Engineer: The target is an ECF subfamily RNA polymerase sigma-70 factor from Agromyces.

Target sequence: MSRRQGHDDALERIIAQNLSDLLVFAERRVPHRPDAADALGDALEIVWRRSARVPSDPTAARMYLFVVLRNVIANATRSRRRRSAALERLRTELSVQRTPDPDVRLDVAAAIARLPPPQAELVRLIHWDGFSIAEAATMLSINASTARGKYARARETLKQALATPEQQPRAPQQINTGRMA

Starting minibinder: MIELLEREIKEGNFDGDYEDYKEIFTKAYQEAADKFIETGDKEKFISAVYLILRFMKKLKEKN

In silico complex, binder last:
Amino acid sequence: MSRRQGHDDALERIIAQNLSDLLVFAERRVPHRPDAADALGDALEIVWRRSARVPSDPTAARMYLFVVLRNVIANATRSRRRRSAALERLRTELSVQRTPDPDVRLDVAAAIARLPPPQAELVRLIHWDGFSIAEAATMLSINASTARGKYARARETLKQALATPEQQPRAPQQINTGRMA
Amino acid sequence: MIELLEREIKEGNFDGDYEDYKEIFTKAYQEAADKFIETGDKEKFISAVYLILRFMKKLKEKN
């Protein structure tokens, strides 16, 4: 039947349009290039095998691709931890050896990395990947109010990490007291 | 394996479904991934994956 064929034509275009972004998403969330390639391959196989589940709307389809990839990454991470505690300990040790630069701009990257993982992920989805809070909530499988709460806490933690250790000059800035406009 | 996919696209005569061609898909993807792992060349990796997607599209067009 031609309807399945037409859906698969749209699926190819949607995957192709998002493929670079999907690879970057995976690279940010796994330690090594082989792991990113494996995750992307598994996600594409799932998407193609279950092509009828992919929404026809391009925005919804993009979100579906990212949800599948995120789930693949989460499953792979859990399996790796069960089998390779020694390798995970080494990976953690290497991360600890990266000392934050005293430069305040570099402290932003360190502050994000120190957030609880769900909060760090929200910050990255919104500010690096360009999703709205609502879209990020969908991708993380949490409701919008939970996402807004986690994001608000993340912003407050980052604000305090950047503003406070000494009395920084603040005269040229608008100050947001934790509320979004 | 990429050469095999190019030939299958040009000939356009596929018999079978996804399960019959799953091994070809897996091997072609692994070949592209290995080159990406070696070189870091994202553009070539994306191009190779696009070829694999074209192959899978043509396979489904038969069914």

Analyst: Every structure and binding outcome here is computed rather than measured.

Engineer: The first mutant changes the binder's F to L at position 36, R to M at 54 and K to M at 57. What happens?

Analyst: F36 rests against the target's L23 and R33, R54 grazes its E12, and K57 touches D9 and E12, forming a salt bridge with D9. The mutant is predicted to weaken binding, and no reliable pose emerges. Removing two positive charges beside acidic residues may hurt, but so may losing the ring.

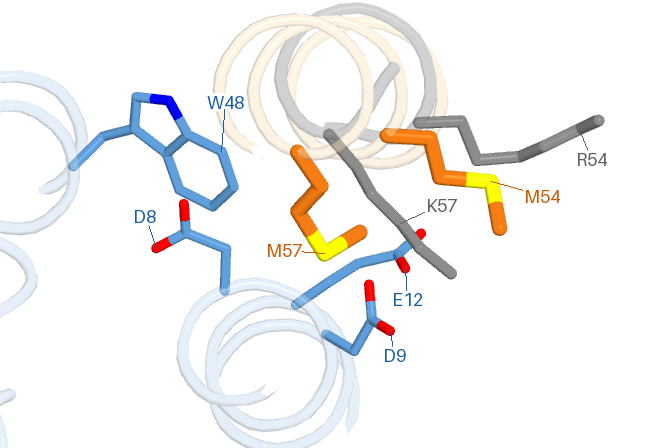
K to M at 57 and R to M at 54, overlaid on the earlier pose near target D9 and E12, with old side chains gray, new ones orange and target residues blue. Throughout, dashed lines are the polar contacts of just the one model drawn; a bond that most other predictions lack is treated as absent in the text.

Engineer: What about Y to F at position 29 with M to Q at 56?

Analyst: Y29 hydrogen-bonds to the target's backbone at A37 and G41, and M56 leans on its W48. The pair is predicted to impair binding. The placement is uncertain, though either the missing hydroxyl or a polar group beside tryptophan could be responsible.

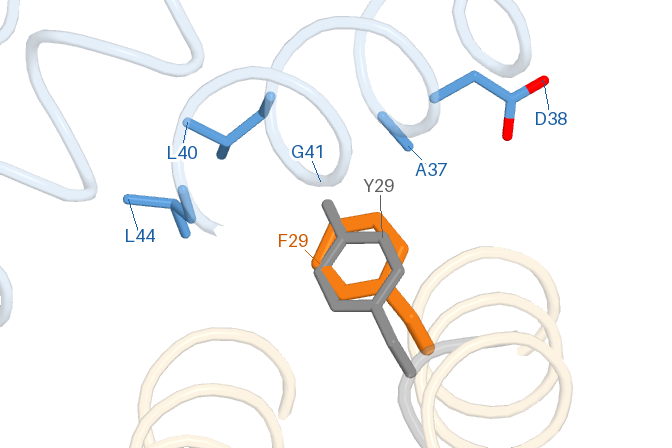
Y to F at 29, with target A37 and G41.

Engineer: And I to L at position 46, V to F at 49 and N to Y at 63?

Analyst: I46 contacts target L19 and S20, V49 also meets L19, and N63 has no steady partner. These are predicted to weaken binding. Phenylalanine might crowd L19, but without a dependable pose or separate mutants, that is a guess.

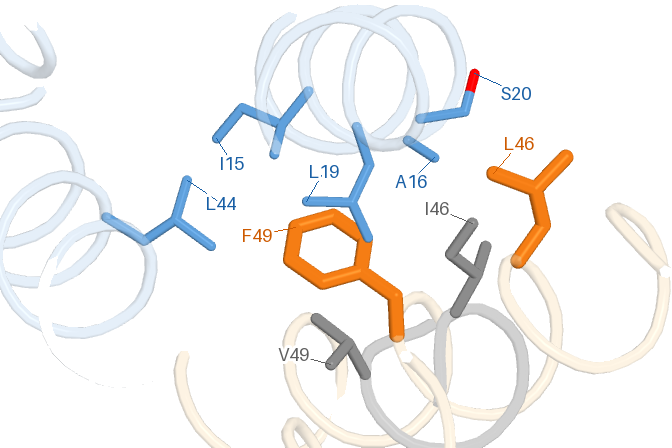
V to F at 49 and I to L at 46, with target L19 and S20.

Engineer: How does Y to A at position 50 fare?

Analyst: Y50 lies against target A16. Predicted binding is about unchanged, so the start stays the running best. The ring may be dispensable, although the mutant's pose is too uncertain to say much.

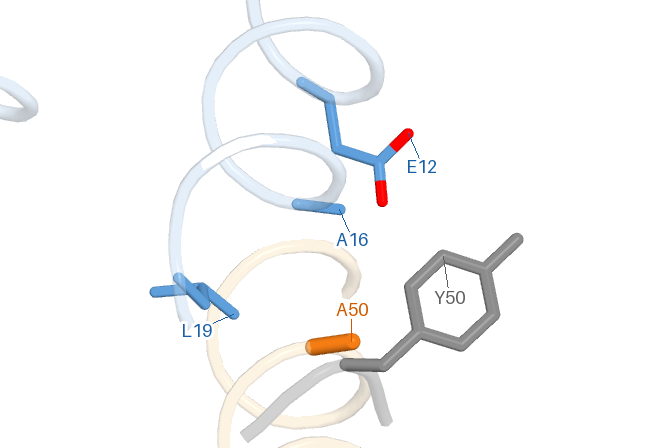
Y to A at 50, with target E12, A16 and L19.

Engineer: What about Y to F at position 29 alone?

Analyst: This removes just the hydroxyl that bonds to the target's backbone at A37 and G41. It is predicted to impair binding. No convincing pose appears, but the result suggests those hydrogen bonds help anchor the starting design.

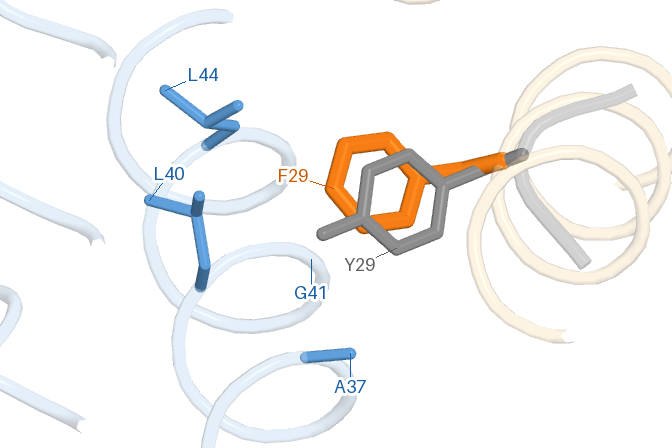
Y to F at 29, with target A37, L40 and G41.

Engineer: Next is F to Q at position 36 with F to W at 45.

Analyst: Both rings touch target L23, with F36 also reaching R33 and F45 reaching L40. The mutant is predicted to weaken binding, and its placement is unresolved. Glutamine may cover the leucine poorly, or tryptophan may be too bulky.

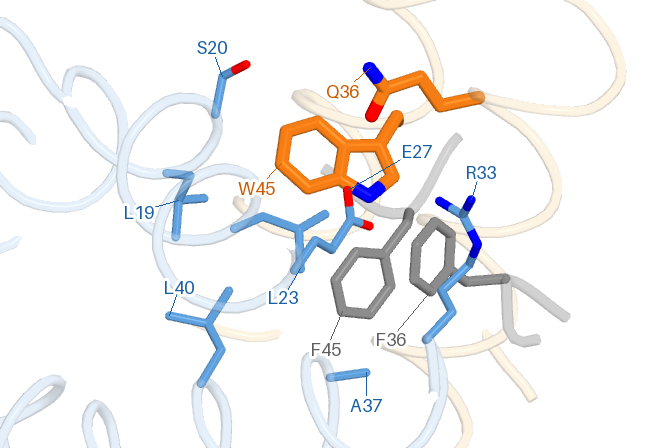
F to W at 45 and F to Q at 36, with target L23, R33 and L40.

Engineer: What follows from L to F at position 4 and F to Y at 36?

Analyst: L4 has no consistent target contact, while F36 sits on L23 and R33. Together they are predicted to improve binding, giving a new running best. Y36 keeps those partners, adds target A37 and hydrogen-bonds to E27. The binder's I37 also gains packing against R33, and its F45 against A37. Since F4 still lacks a steady partner, the added hydroxyl is the likelier cause.

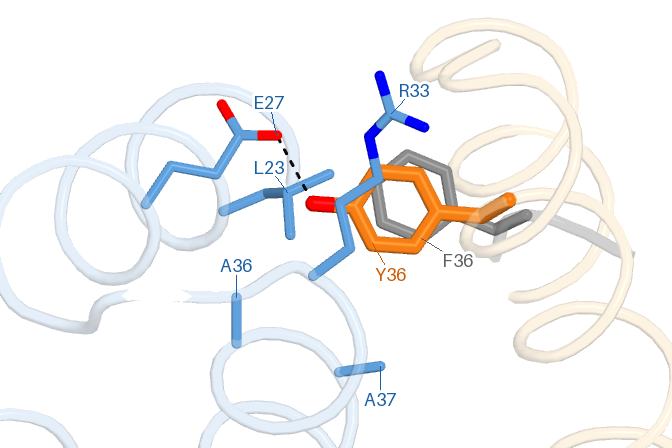
F to Y at 36, with target L23, E27, R33 and A37.

Engineer: On that design, what about E to Q at position 61?

Analyst: E61 lies close to the target's D9, negative beside negative. The mutation is predicted to strengthen binding and is carried forward. Q61 hydrogen-bonds to D9 and touches target Q5. A neutral amide of similar size probably turns repulsion into attraction.

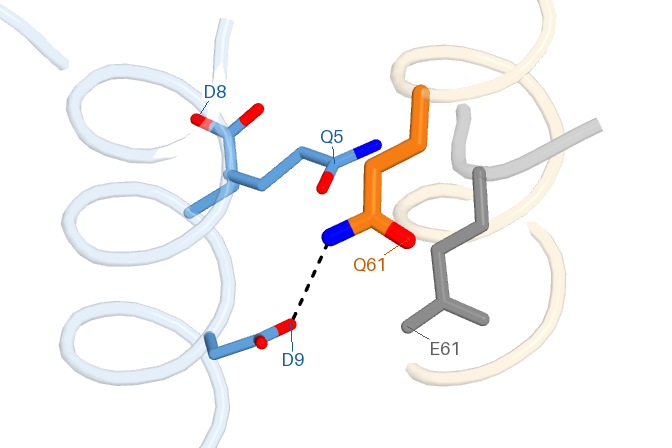
E to Q at 61, with target Q5, D8 and D9.

Engineer: Now take Y to F at position 36, I to V at 37 and Q to R at 61.

Analyst: Y36 bonds to target E27, I37 holds R33 and P34, and Q61 meets Q5 and D9. This combination is predicted to impair binding severely. V37 keeps its contacts, and R61 makes a salt bridge with D9 but leaves Q5. F36 loses the E27 bond, and both it and the binder's F45 lose target A37. That fits a valuable hydroxyl, though the other mutations may contribute.

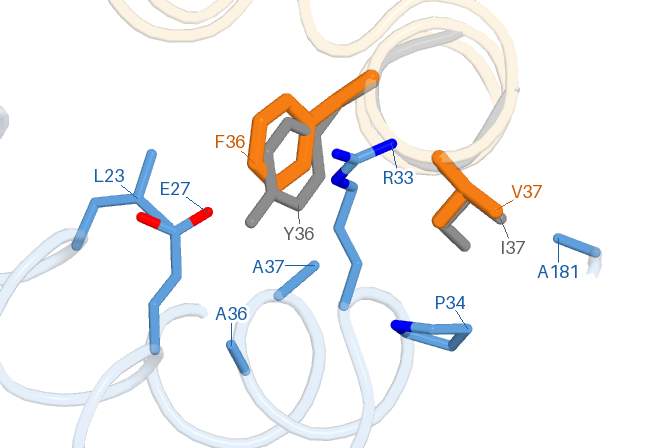
Y to F at 36 and I to V at 37, with target E27, R33, P34 and A37.

Engineer: What about K to M at position 42 and K to H at 57?

Analyst: K42 touches target L23 and pairs with E27. K57 lies along D8, D9 and E12, pairing with D9. The mutant is predicted to weaken binding greatly, with no trustworthy pose. Methionine is uncharged and histidine mostly so, making lost salt bridges a plausible cause.

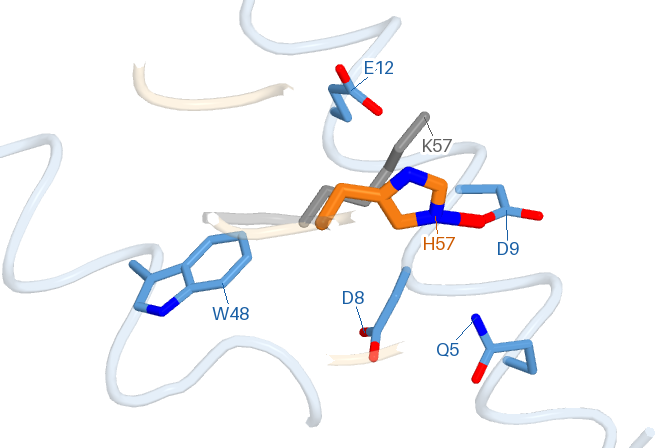
K to H at 57, with target D8, D9 and E12.

Engineer: And V to T at position 49 with R to K at 54?

Analyst: V49 contacts target L19, and R54 only brushes E12. Binding is predicted to stay much the same, and neither mutation is kept. The contacts persist, presumably because threonine resembles valine in shape and lysine retains the charge.

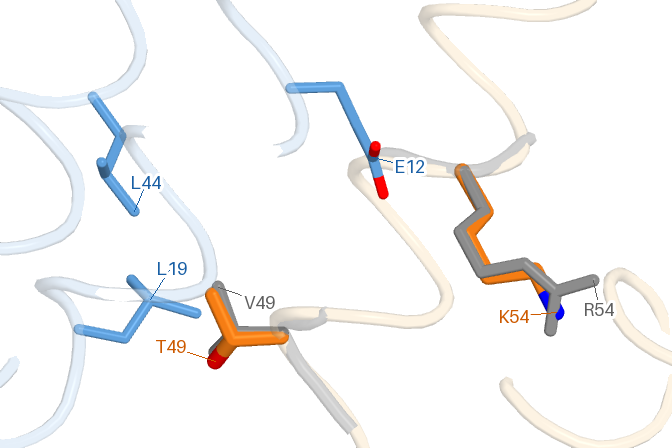
V to T at 49 and R to K at 54, with target E12 and L19.

Engineer: Suppose V to T at position 49 comes with Y to A at 18 and A to L at 33.

Analyst: V49 sits on target L19, Y18 now skims W48, and A33 skims target A37. The trio is predicted to improve binding and becomes the running best. T49 and L33 contact much what their predecessors did, while A18 has no steady partner. Elsewhere, the binder's M1 settles on target G41 and its F4 on E45 and W48, while Y29 loses its backbone bonds. Removing the bulky Y18 may let the first helix move in, but no mutant isolates that.

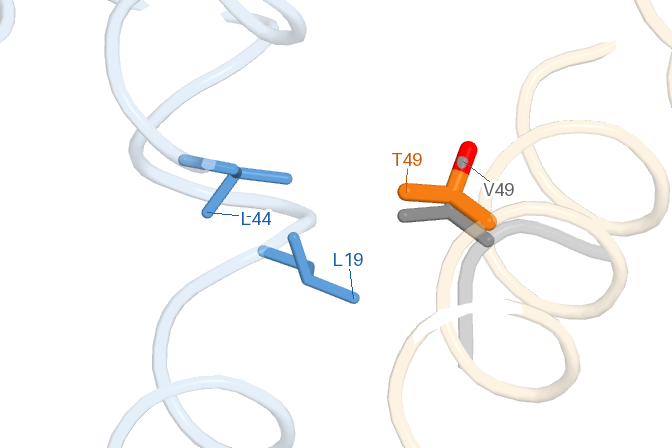
V to T at 49, with target L19 and L44.

Engineer: What about L to I at position 53 and M to I at 56?

Analyst: L53 makes only glancing contact with target I15, L44 and W48, and M56 rests on W48. The pair is predicted to strengthen binding, and both are kept. I53 packs properly against L44 and W48, and I56 stays on W48, although the binder's K60 loses a salt bridge to target D8. Isoleucine's branching may fit this hydrophobic patch better.

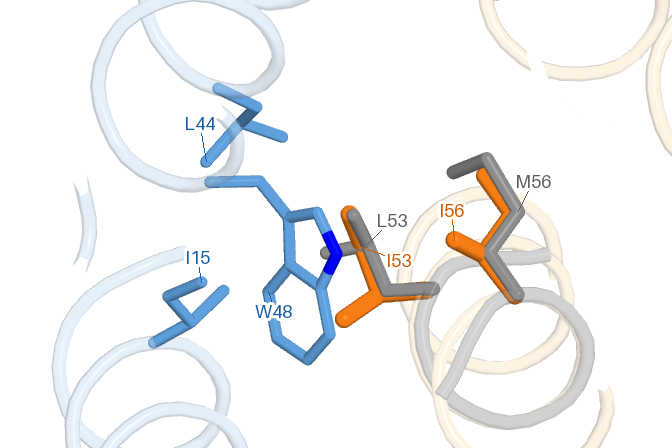
L to I at 53 and M to I at 56, with target I15, L44 and W48.

Engineer: How about K to A at position 42?

Analyst: K42 lies over target L23 and V24 and forms a salt bridge with E27. Predicted binding hardly shifts, so the lysine stays. A42 only grazes L23, suggesting the bridge is expendable here. That points toward position 57 in the earlier double lysine mutant, though the background differs.

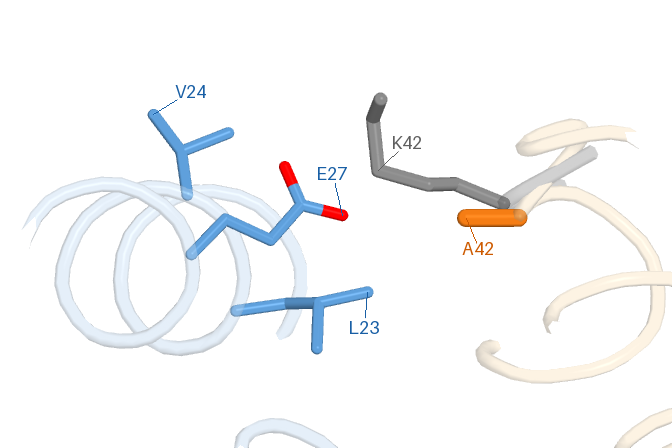
K to A at 42, with target L23, V24 and E27.

Engineer: And F to L at position 4 with K to E at 42?

Analyst: F4 covers target E45 and W48, and K42 pairs with E27. This mutant is predicted to impair binding sharply. L4 keeps both partners, but E42 puts a negative charge beside E27, and the binder's I53 loses target L44. Since alanine is tolerated at 42, repulsion is a likelier cause than the missing bridge, though the smaller residue at 4 may also matter.

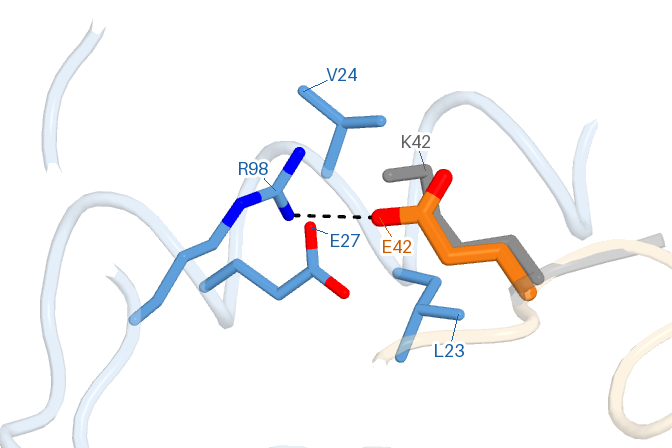
K to E at 42, with target L23, V24 and E27.

Engineer: Which design is best overall?

Analyst: The one carrying F4, A18, L33, Y36, T49, I53, I56 and Q61. It is predicted to bind far better than the start, with a confidently modelled interface.

Final sequence: MIEFLEREIKEGNFDGDAEDYKEIFTKAYQEALDKYIETGDKEKFISATYLIIRFIKKLKQKN

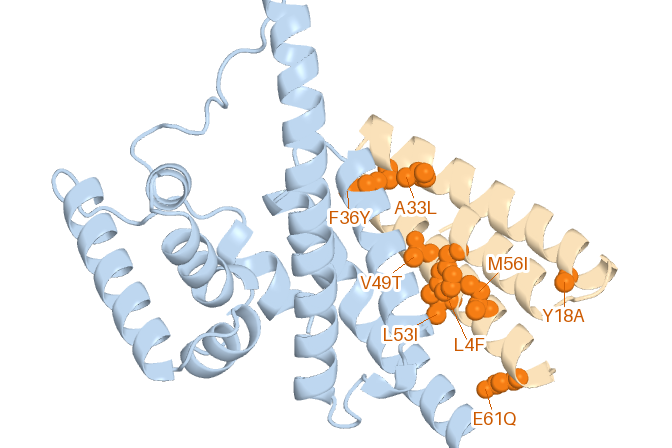
The final complex, with the target pale blue, the binder pale orange and side chains that differ from the start as orange spheres.

Engineer: What does this target want from a binder?

Analyst: The predictions favor hydrophobic cover for the target's L44 and W48, supplied by binder I53, I56 and F4, and for its L19 and L23, supplied by F45, I46 and a compact valine or threonine at 49. At binder position 36 they favor tyrosine, which packs on L23 while bonding to E27.

Around that core, they favor complementary polar groups. Binder K57 and Q61 face the target's acidic D9, with K57 also reaching E12. In the final model, binder R7 pairs with target E45, and binder E8 and E11 with R49, though no mutant probes those pairs. Binder Y29 seems important only until the first helix engages.

They argue against acidic side chains at binder positions 61 and 42, beside target D9 and E27. More tentatively, since these come from combined mutations, they disfavor losing the ring at 36, removing the charge at 57, or adding bulk at 45 and 49.